A loop phenylalanine of the polar-differentiation response regulator DivK lay at the heart of this site, surrounded by side chains from two helices of a 63-residue minibinder. All structures and shifts in binding described here were computed, not measured.

Target: MTDRRELLIIEDDASFARALKRSFERRDYHVHLCDDVGQIEAILKNVSLKFAVVDLKLPSGSGLECVKLLHAHDPDMKIVVLTGFASIATAVEAIKLGACQYLPKPSNTNDIIAAFDKEEGDASVPLTTRPTSIKNLEWERIHETLVEAEFNISETARRLGMHRRTLARKLEKRRVK

Starting binder: SEEEEFYEAIEDLSIEEQIQAFRERFQEEVEASGGNMSEEEYQELKRRTLRLWLIYMYYWNDQ

Co-folded model of the target and the binder:
Amino acid sequence: MTDRRELLIIEDDASFARALKRSFERRDYHVHLCDDVGQIEAILKNVSLKFAVVDLKLPSGSGLECVKLLHAHDPDMKIVVLTGFASIATAVEAIKLGACQYLPKPSNTNDIIAAFDKEEGDASVPLTTRPTSIKNLEWERIHETLVEAEFNISETARRLGMHRRTLARKLEKRRVK
Amino acid sequence: SEEEEFYEAIEDLSIEEQIQAFRERFQEEVEASGGNMSEEEYQELKRRTLRLWLIYMYYWNDQ
């Protein structure tokens, strides 16, 4: 027996799934991918999973069923769900089914890992948003504004009310480098 | 994949140059439409580009 960090990612978007897998592998997770509920039983027969990340917005609508199946198999499994803002009610249902935490999509990998250790039902977490540090809200607004300004960094800075160099510095600091 | 090749091509550039690369990629898609992109197609392009950018910033070039 090894104490490997066996992780399942359930995500139908292949590019997102591969990028998330790459990120977790850099952190010494052993990562398995599936894109819908039908593959879960085969994985569970062959791997003793400790962690799961579940995208609730699967095309089949099966995200909650995935949480239910994983929790029923191992009630101690650490299950984090990823959700968009429009899916907050569904994220609350996922907690009731056995997920230990929900996070907005996207969330950086370190926040997902931290969520594996949180106690279920932390009432201090707002249902409408991911943990609400001013920096997290500012970061999300920066990305949305950047796309709306068609990646024109000067126009983005103008819309955000900051100097271009200040914006560039904030974006640089969020990179791992 | 084409997306991963794009990320590899830009990951060692400055953040401003990376943003410029995304801008050029976005502009090339608009130009490829011949200027006849519907409002719906334009909004879809922005959603796809946001997705590509967020995957890059959160997962590709992270710790």

Each variant was made from the parent sequence, the best binder up to that point. The first changed T to F at position 49, where threonine had rested against that phenylalanine, target F151. Predicted affinity stayed about level, and the change was not kept. The new ring also met F151, suggesting room for either side chain.

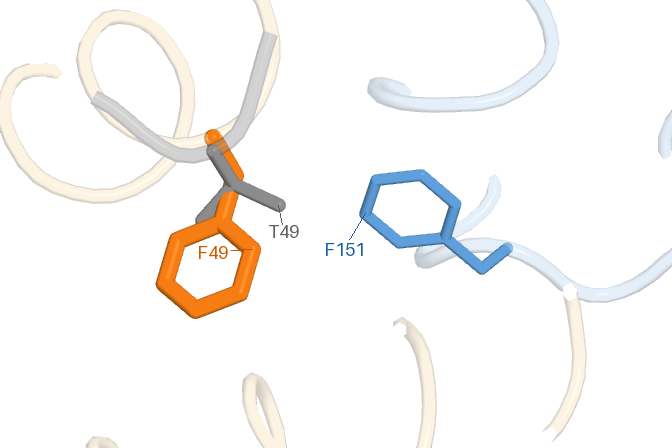
T to F at position 49 beside target F151, with the old side chain gray, the new one orange and target residues blue. Only one of the repeated predictions is pictured each time, with dashes for its possible hydrogen bonds; the text follows the consensus of the predictions, so the two can differ.

E to R at position 4 came with I to A at position 15. The glutamate had formed a salt bridge with target R18, and the isoleucine had touched target L171 and E172. The variant was predicted to bind far more weakly. No reliable complex emerged; charge repulsion and lost nonpolar surface were both plausible causes.

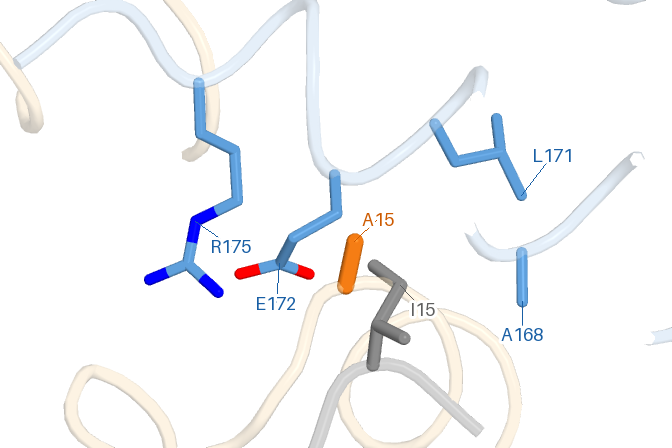
I to A at position 15, with target A168, L171, E172 and R175.

D to Y at position 62 replaced an aspartate that hydrogen-bonded to target S23, paired with target R26 and R27, and touched target V176. Predicted binding was essentially unchanged, and the parent sequence stood. The tyrosine only grazed target K177, but new packing elsewhere against target F16 and A19 may have compensated.

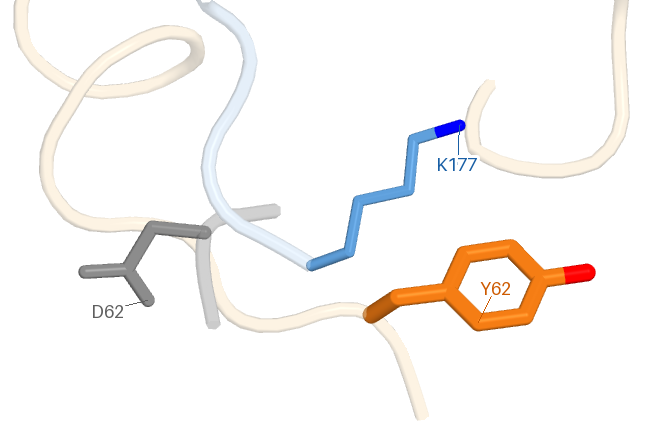
D to Y at position 62 near target K177, with the old binder overlaid on the new pose.

One variant combined S to D at position 1, Y to R at position 42 and W to F at position 60. On the target, the serine had brushed R18, the tyrosine had hydrogen-bonded to E150, and the tryptophan had lain against R22 while its backbone bonded to R26. Predicted affinity decreased. Binder R42 paired with target E150, but neither of the other new residues held a contact. Losing the tryptophan's packing may have contributed.

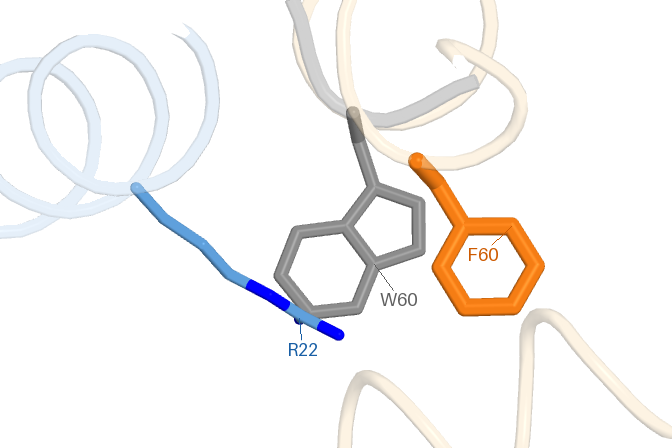
W to F at position 60, with target R22.

S to N at position 1 altered only the terminal residue that skimmed target R18. This was predicted to strengthen binding, and the variant became the parent sequence. The asparagine made equally little contact, so any benefit was probably indirect: binder E4 gained a salt bridge to target R22, while binder R51 and I55 picked up target F16 and A19, respectively.

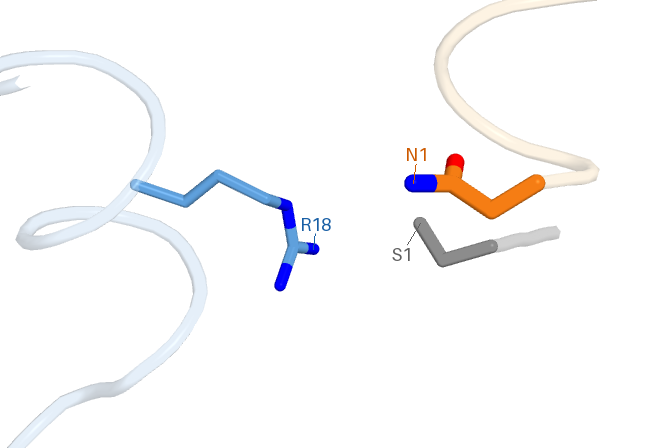
S to N at position 1, with target R18.

I to W at position 55 enlarged a third-helix residue seated against target S15, F16 and A19. Predicted affinity decreased sharply. The tryptophan still reached F16 and A19, but binder K46 lost its salt bridge to target E148. The bulky ring may have shifted how the helix sat.

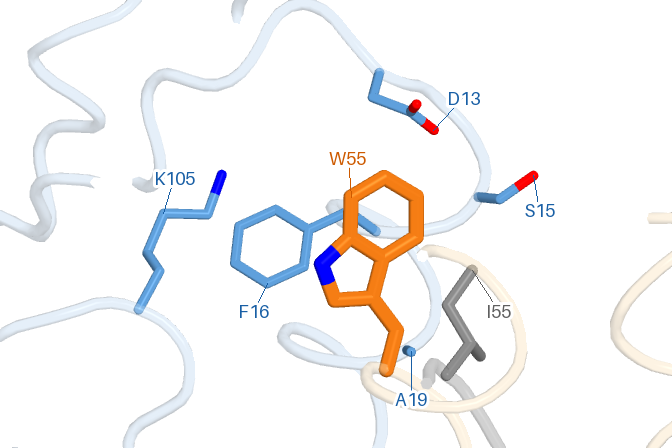
I to W at position 55, with target D13, S15, F16, A19 and K105.

F to Y at position 26 added a hydroxyl to a second-helix ring lying against target E150. The variant was predicted to bind much more weakly. The new tyrosine hydrogen-bonded to E150 while binder Y42 stopped doing so, an exchange that did not readily explain so large a drop.

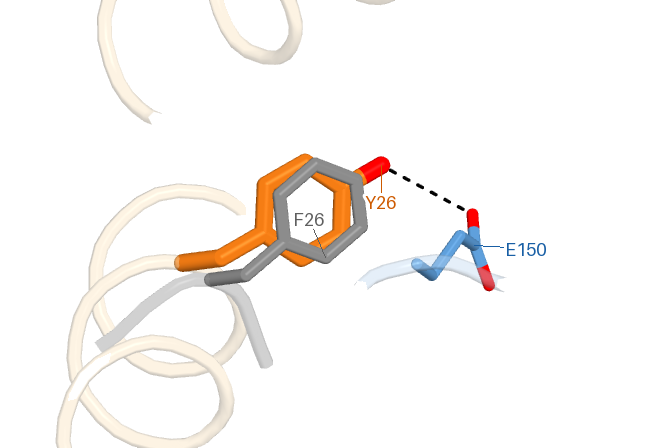
F to Y at position 26, with target E150.

E to Q at position 3, K to Q at position 46 and R to L at position 51 each removed a charge. On the target, the glutamate had grazed R18, the lysine had touched V147 and paired with E148, and the arginine had touched F16 and paired with D13. Together they were predicted to weaken binding greatly. The binder could not be placed with confidence, perhaps because neutral side chains could not supply those salt bridges.

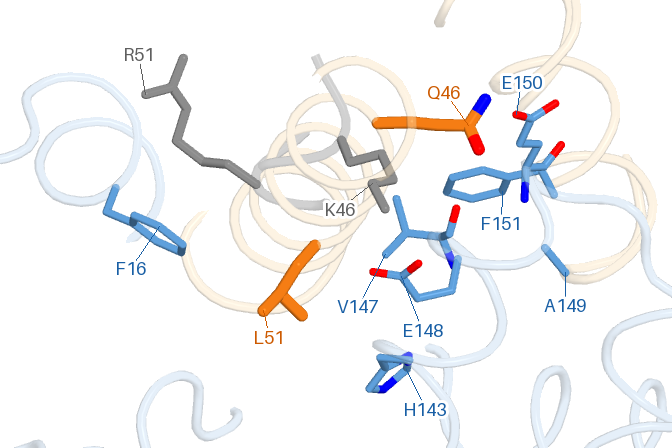
R to L at position 51 and K to Q at position 46, overlaid on the earlier pose near target F16, V147 and E148.

I to V at position 15 shortened a side chain touching target A168, L171 and E172. Predicted affinity decreased. Valine retained L171 and E172 but no longer reached A168, suggesting that this patch suited the longer residue.

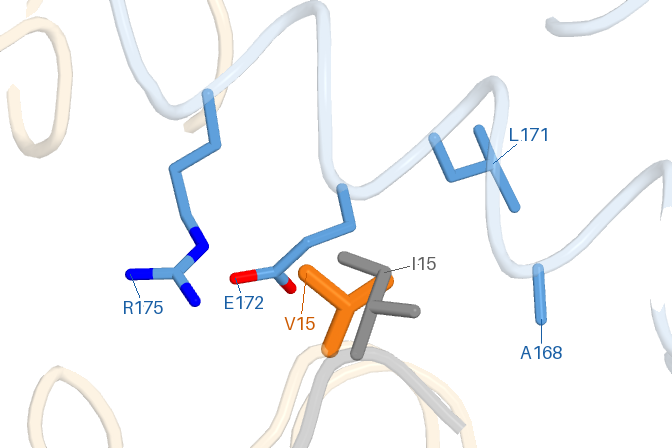
I to V at position 15, with target A168, L171, E172 and R175.

I to V at position 19 was joined by F to Y at position 26 and L to R at position 54. On the target, the isoleucine had met F151 and I153, the phenylalanine E150, and the leucine P106 and H143. The variant was predicted to bind more tightly, and all three changes entered the parent sequence. Valine kept both partners, tyrosine hydrogen-bonded to E150, and arginine retained P106 while forming salt bridges with target E140 and E144. Those charge pairs were a likely source of the gain, given how the tyrosine had fared alone, but the arginine was never tested separately.

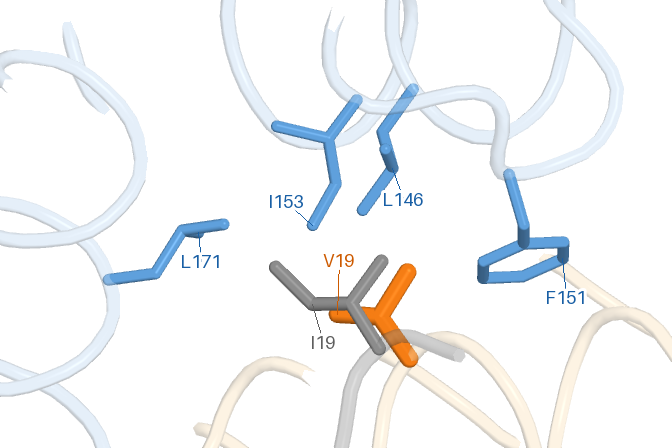
I to V at position 19, with target L146, F151, I153 and L171.

Next came Q to I at position 43, I to K at position 55 and D to L at position 62. The glutamine had scarcely reached target E148, the isoleucine had rested on target F16, and the aspartate had engaged target S23, R26, R27 and V176. Predicted affinity decreased steeply. There was no trustworthy pose to inspect, though placing a charge against F16 may have been costly.

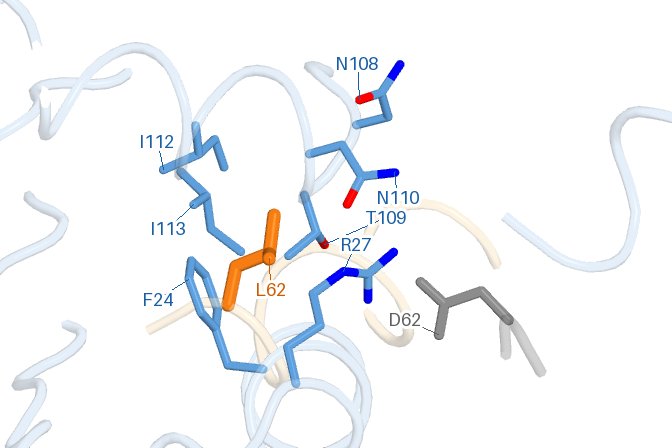
D to L at position 62, overlaid on the earlier pose near target F24, R27, N108 and T109.

V to M at position 19 accompanied K to N at position 46. The valine had touched target F151 and I153, and the lysine target V147 and E148. The pair was predicted to weaken binding. Methionine additionally reached target L146 and L171, while asparagine kept V147 without the salt bridge to E148. Either crowding or the missing charge could have outweighed the extra packing.

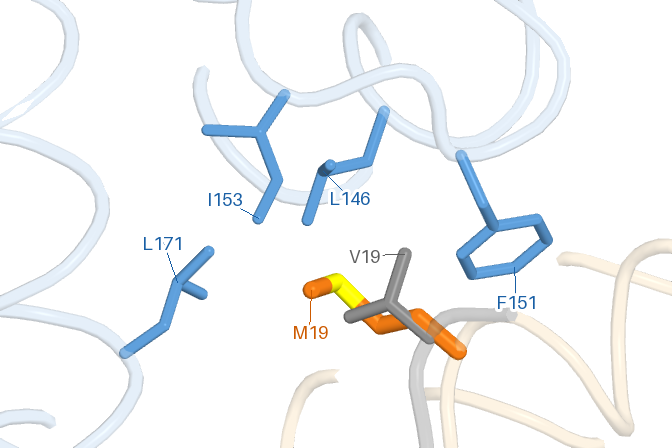
V to M at position 19, with target L146, F151, I153 and L171.

E to L at position 4 was combined with T to F at position 49. The glutamate had paired with target R18, and the threonine had touched target F151. Predicted affinity increased, and both changes were carried forward. Leucine lay against target S15 and R18, and the phenylalanine met F151, now also contacted by binder Y26. Since the phenylalanine alone had been neutral in an earlier parent sequence, the gain may have come from the leucine or from the ring's altered surroundings.

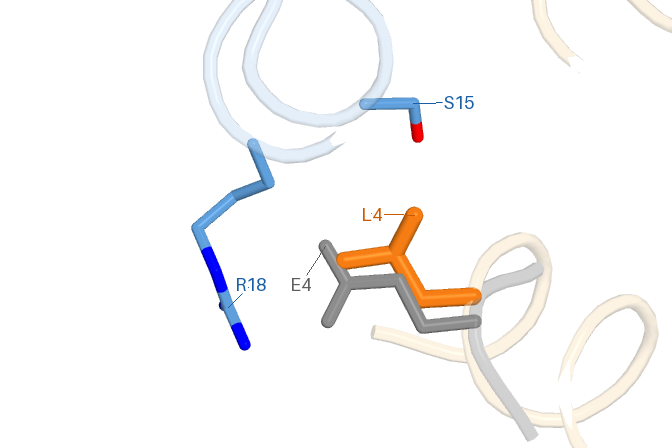
E to L at position 4, with target S15 and R18.

Another variant carried E to M at position 3, L to S at position 4 and Y to Q at position 59. On the target, the glutamate had hydrogen-bonded to S15, the leucine had covered S15 and R18, and the tyrosine had nestled against F16, A19 and L20 while bonding to R26 and S107. Binding was predicted to be far weaker. Binder M3 and S4 made only glancing contact, while glutamine kept most of the tyrosine's partners. Both a looser first helix and the missing aromatic ring were possible causes.

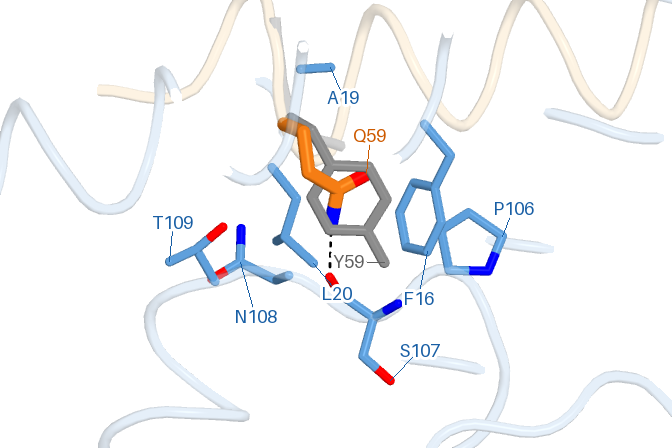
Y to Q at position 59, with target F16, A19, L20 and S107.

N to S at position 1 and Y to F at position 26 restored starting residues, alongside D to P at position 62. The outgoing residues had hydrogen-bonded to target S15, E150 and S23, respectively, and the aspartate had also paired with target R26 and R27. Predicted affinity decreased greatly. All those polar links vanished, and their combined loss may have mattered more than any one.

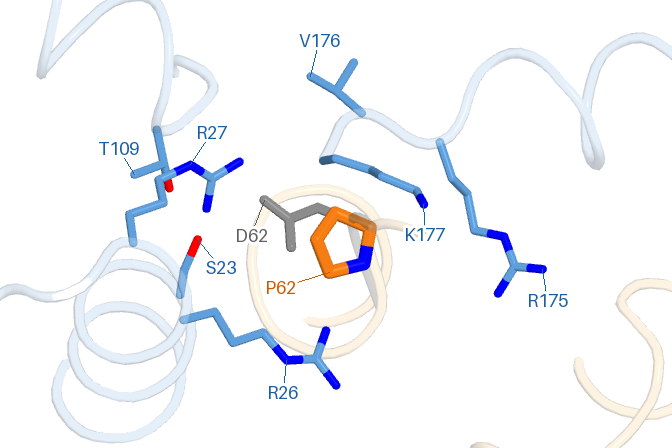
D to P at position 62, with target S23, R26, R27 and V176.

R to Y at position 23 came with K to Y at position 46 and Y to K at position 59. On the target, the arginine had touched F151 and N152, the lysine V147, E148 and E150, and the tyrosine the patch around F16. The variant was predicted to bind far more weakly. No dependable pose was found; removing the charge beside E148 and adding one to a nonpolar patch could both have hurt.

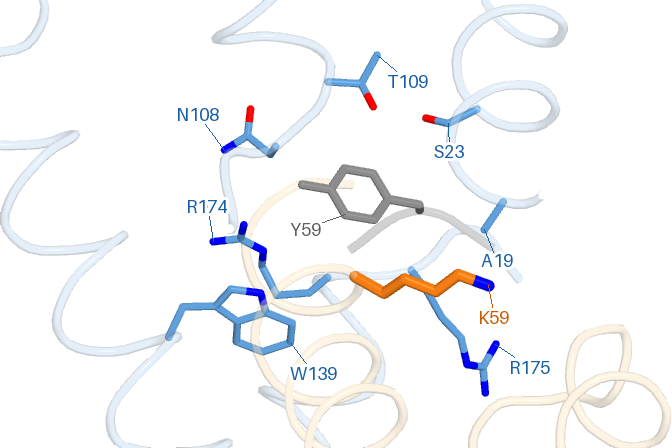
Y to K at position 59, overlaid on the earlier pose near target A19, S23, N108 and W139.

The best design overall carried N1, L4, V19, Y26, F49 and R54. It had a confidently modelled interface and was predicted to bind far more tightly than the starting binder.

Final binder: NEELEFYEAIEDLSIEEQVQAFRERYQEEVEASGGNMSEEEYQELKRRFLRLWRIYMYYWNDQ

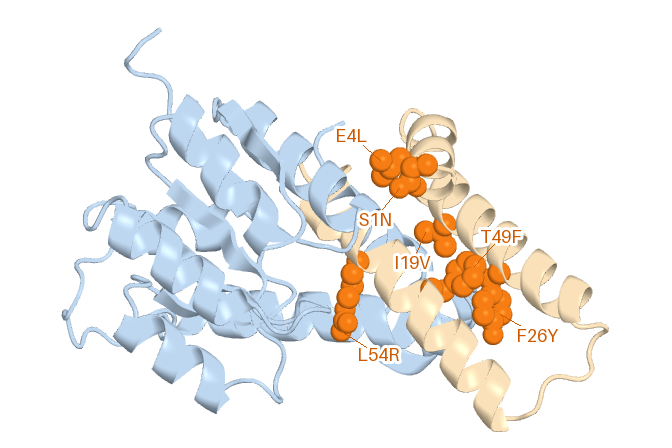
The whole final complex, with the target pale blue, the binder pale orange and side chains that differ from the start as orange spheres.

The predictions favored a binder that covered two largely nonpolar areas. Binder V19, F22, Y26, F49 and W53 enclosed target F151, with isoleucine preferred at position 15 against nearby target L171. Across the site, isoleucine at position 55 and tyrosine at position 59 covered target F16, flanked by binder W60 on target R22. Around these areas, the favored designs matched charges: binder K46 with target E148, binder R51 with target D13, and binder R54 with target E140 and E144. Binder D62 paired with target R26 and R27, although tyrosine was tolerated there.

The predictions argued against shortening position 15 or putting a bulky ring at position 55, and tyrosine at position 26 was favored only alongside other changes. Less directly, since the evidence came from combined changes, they disfavored lysine at position 55 or 59 and the loss of positive charge at position 46 or 51.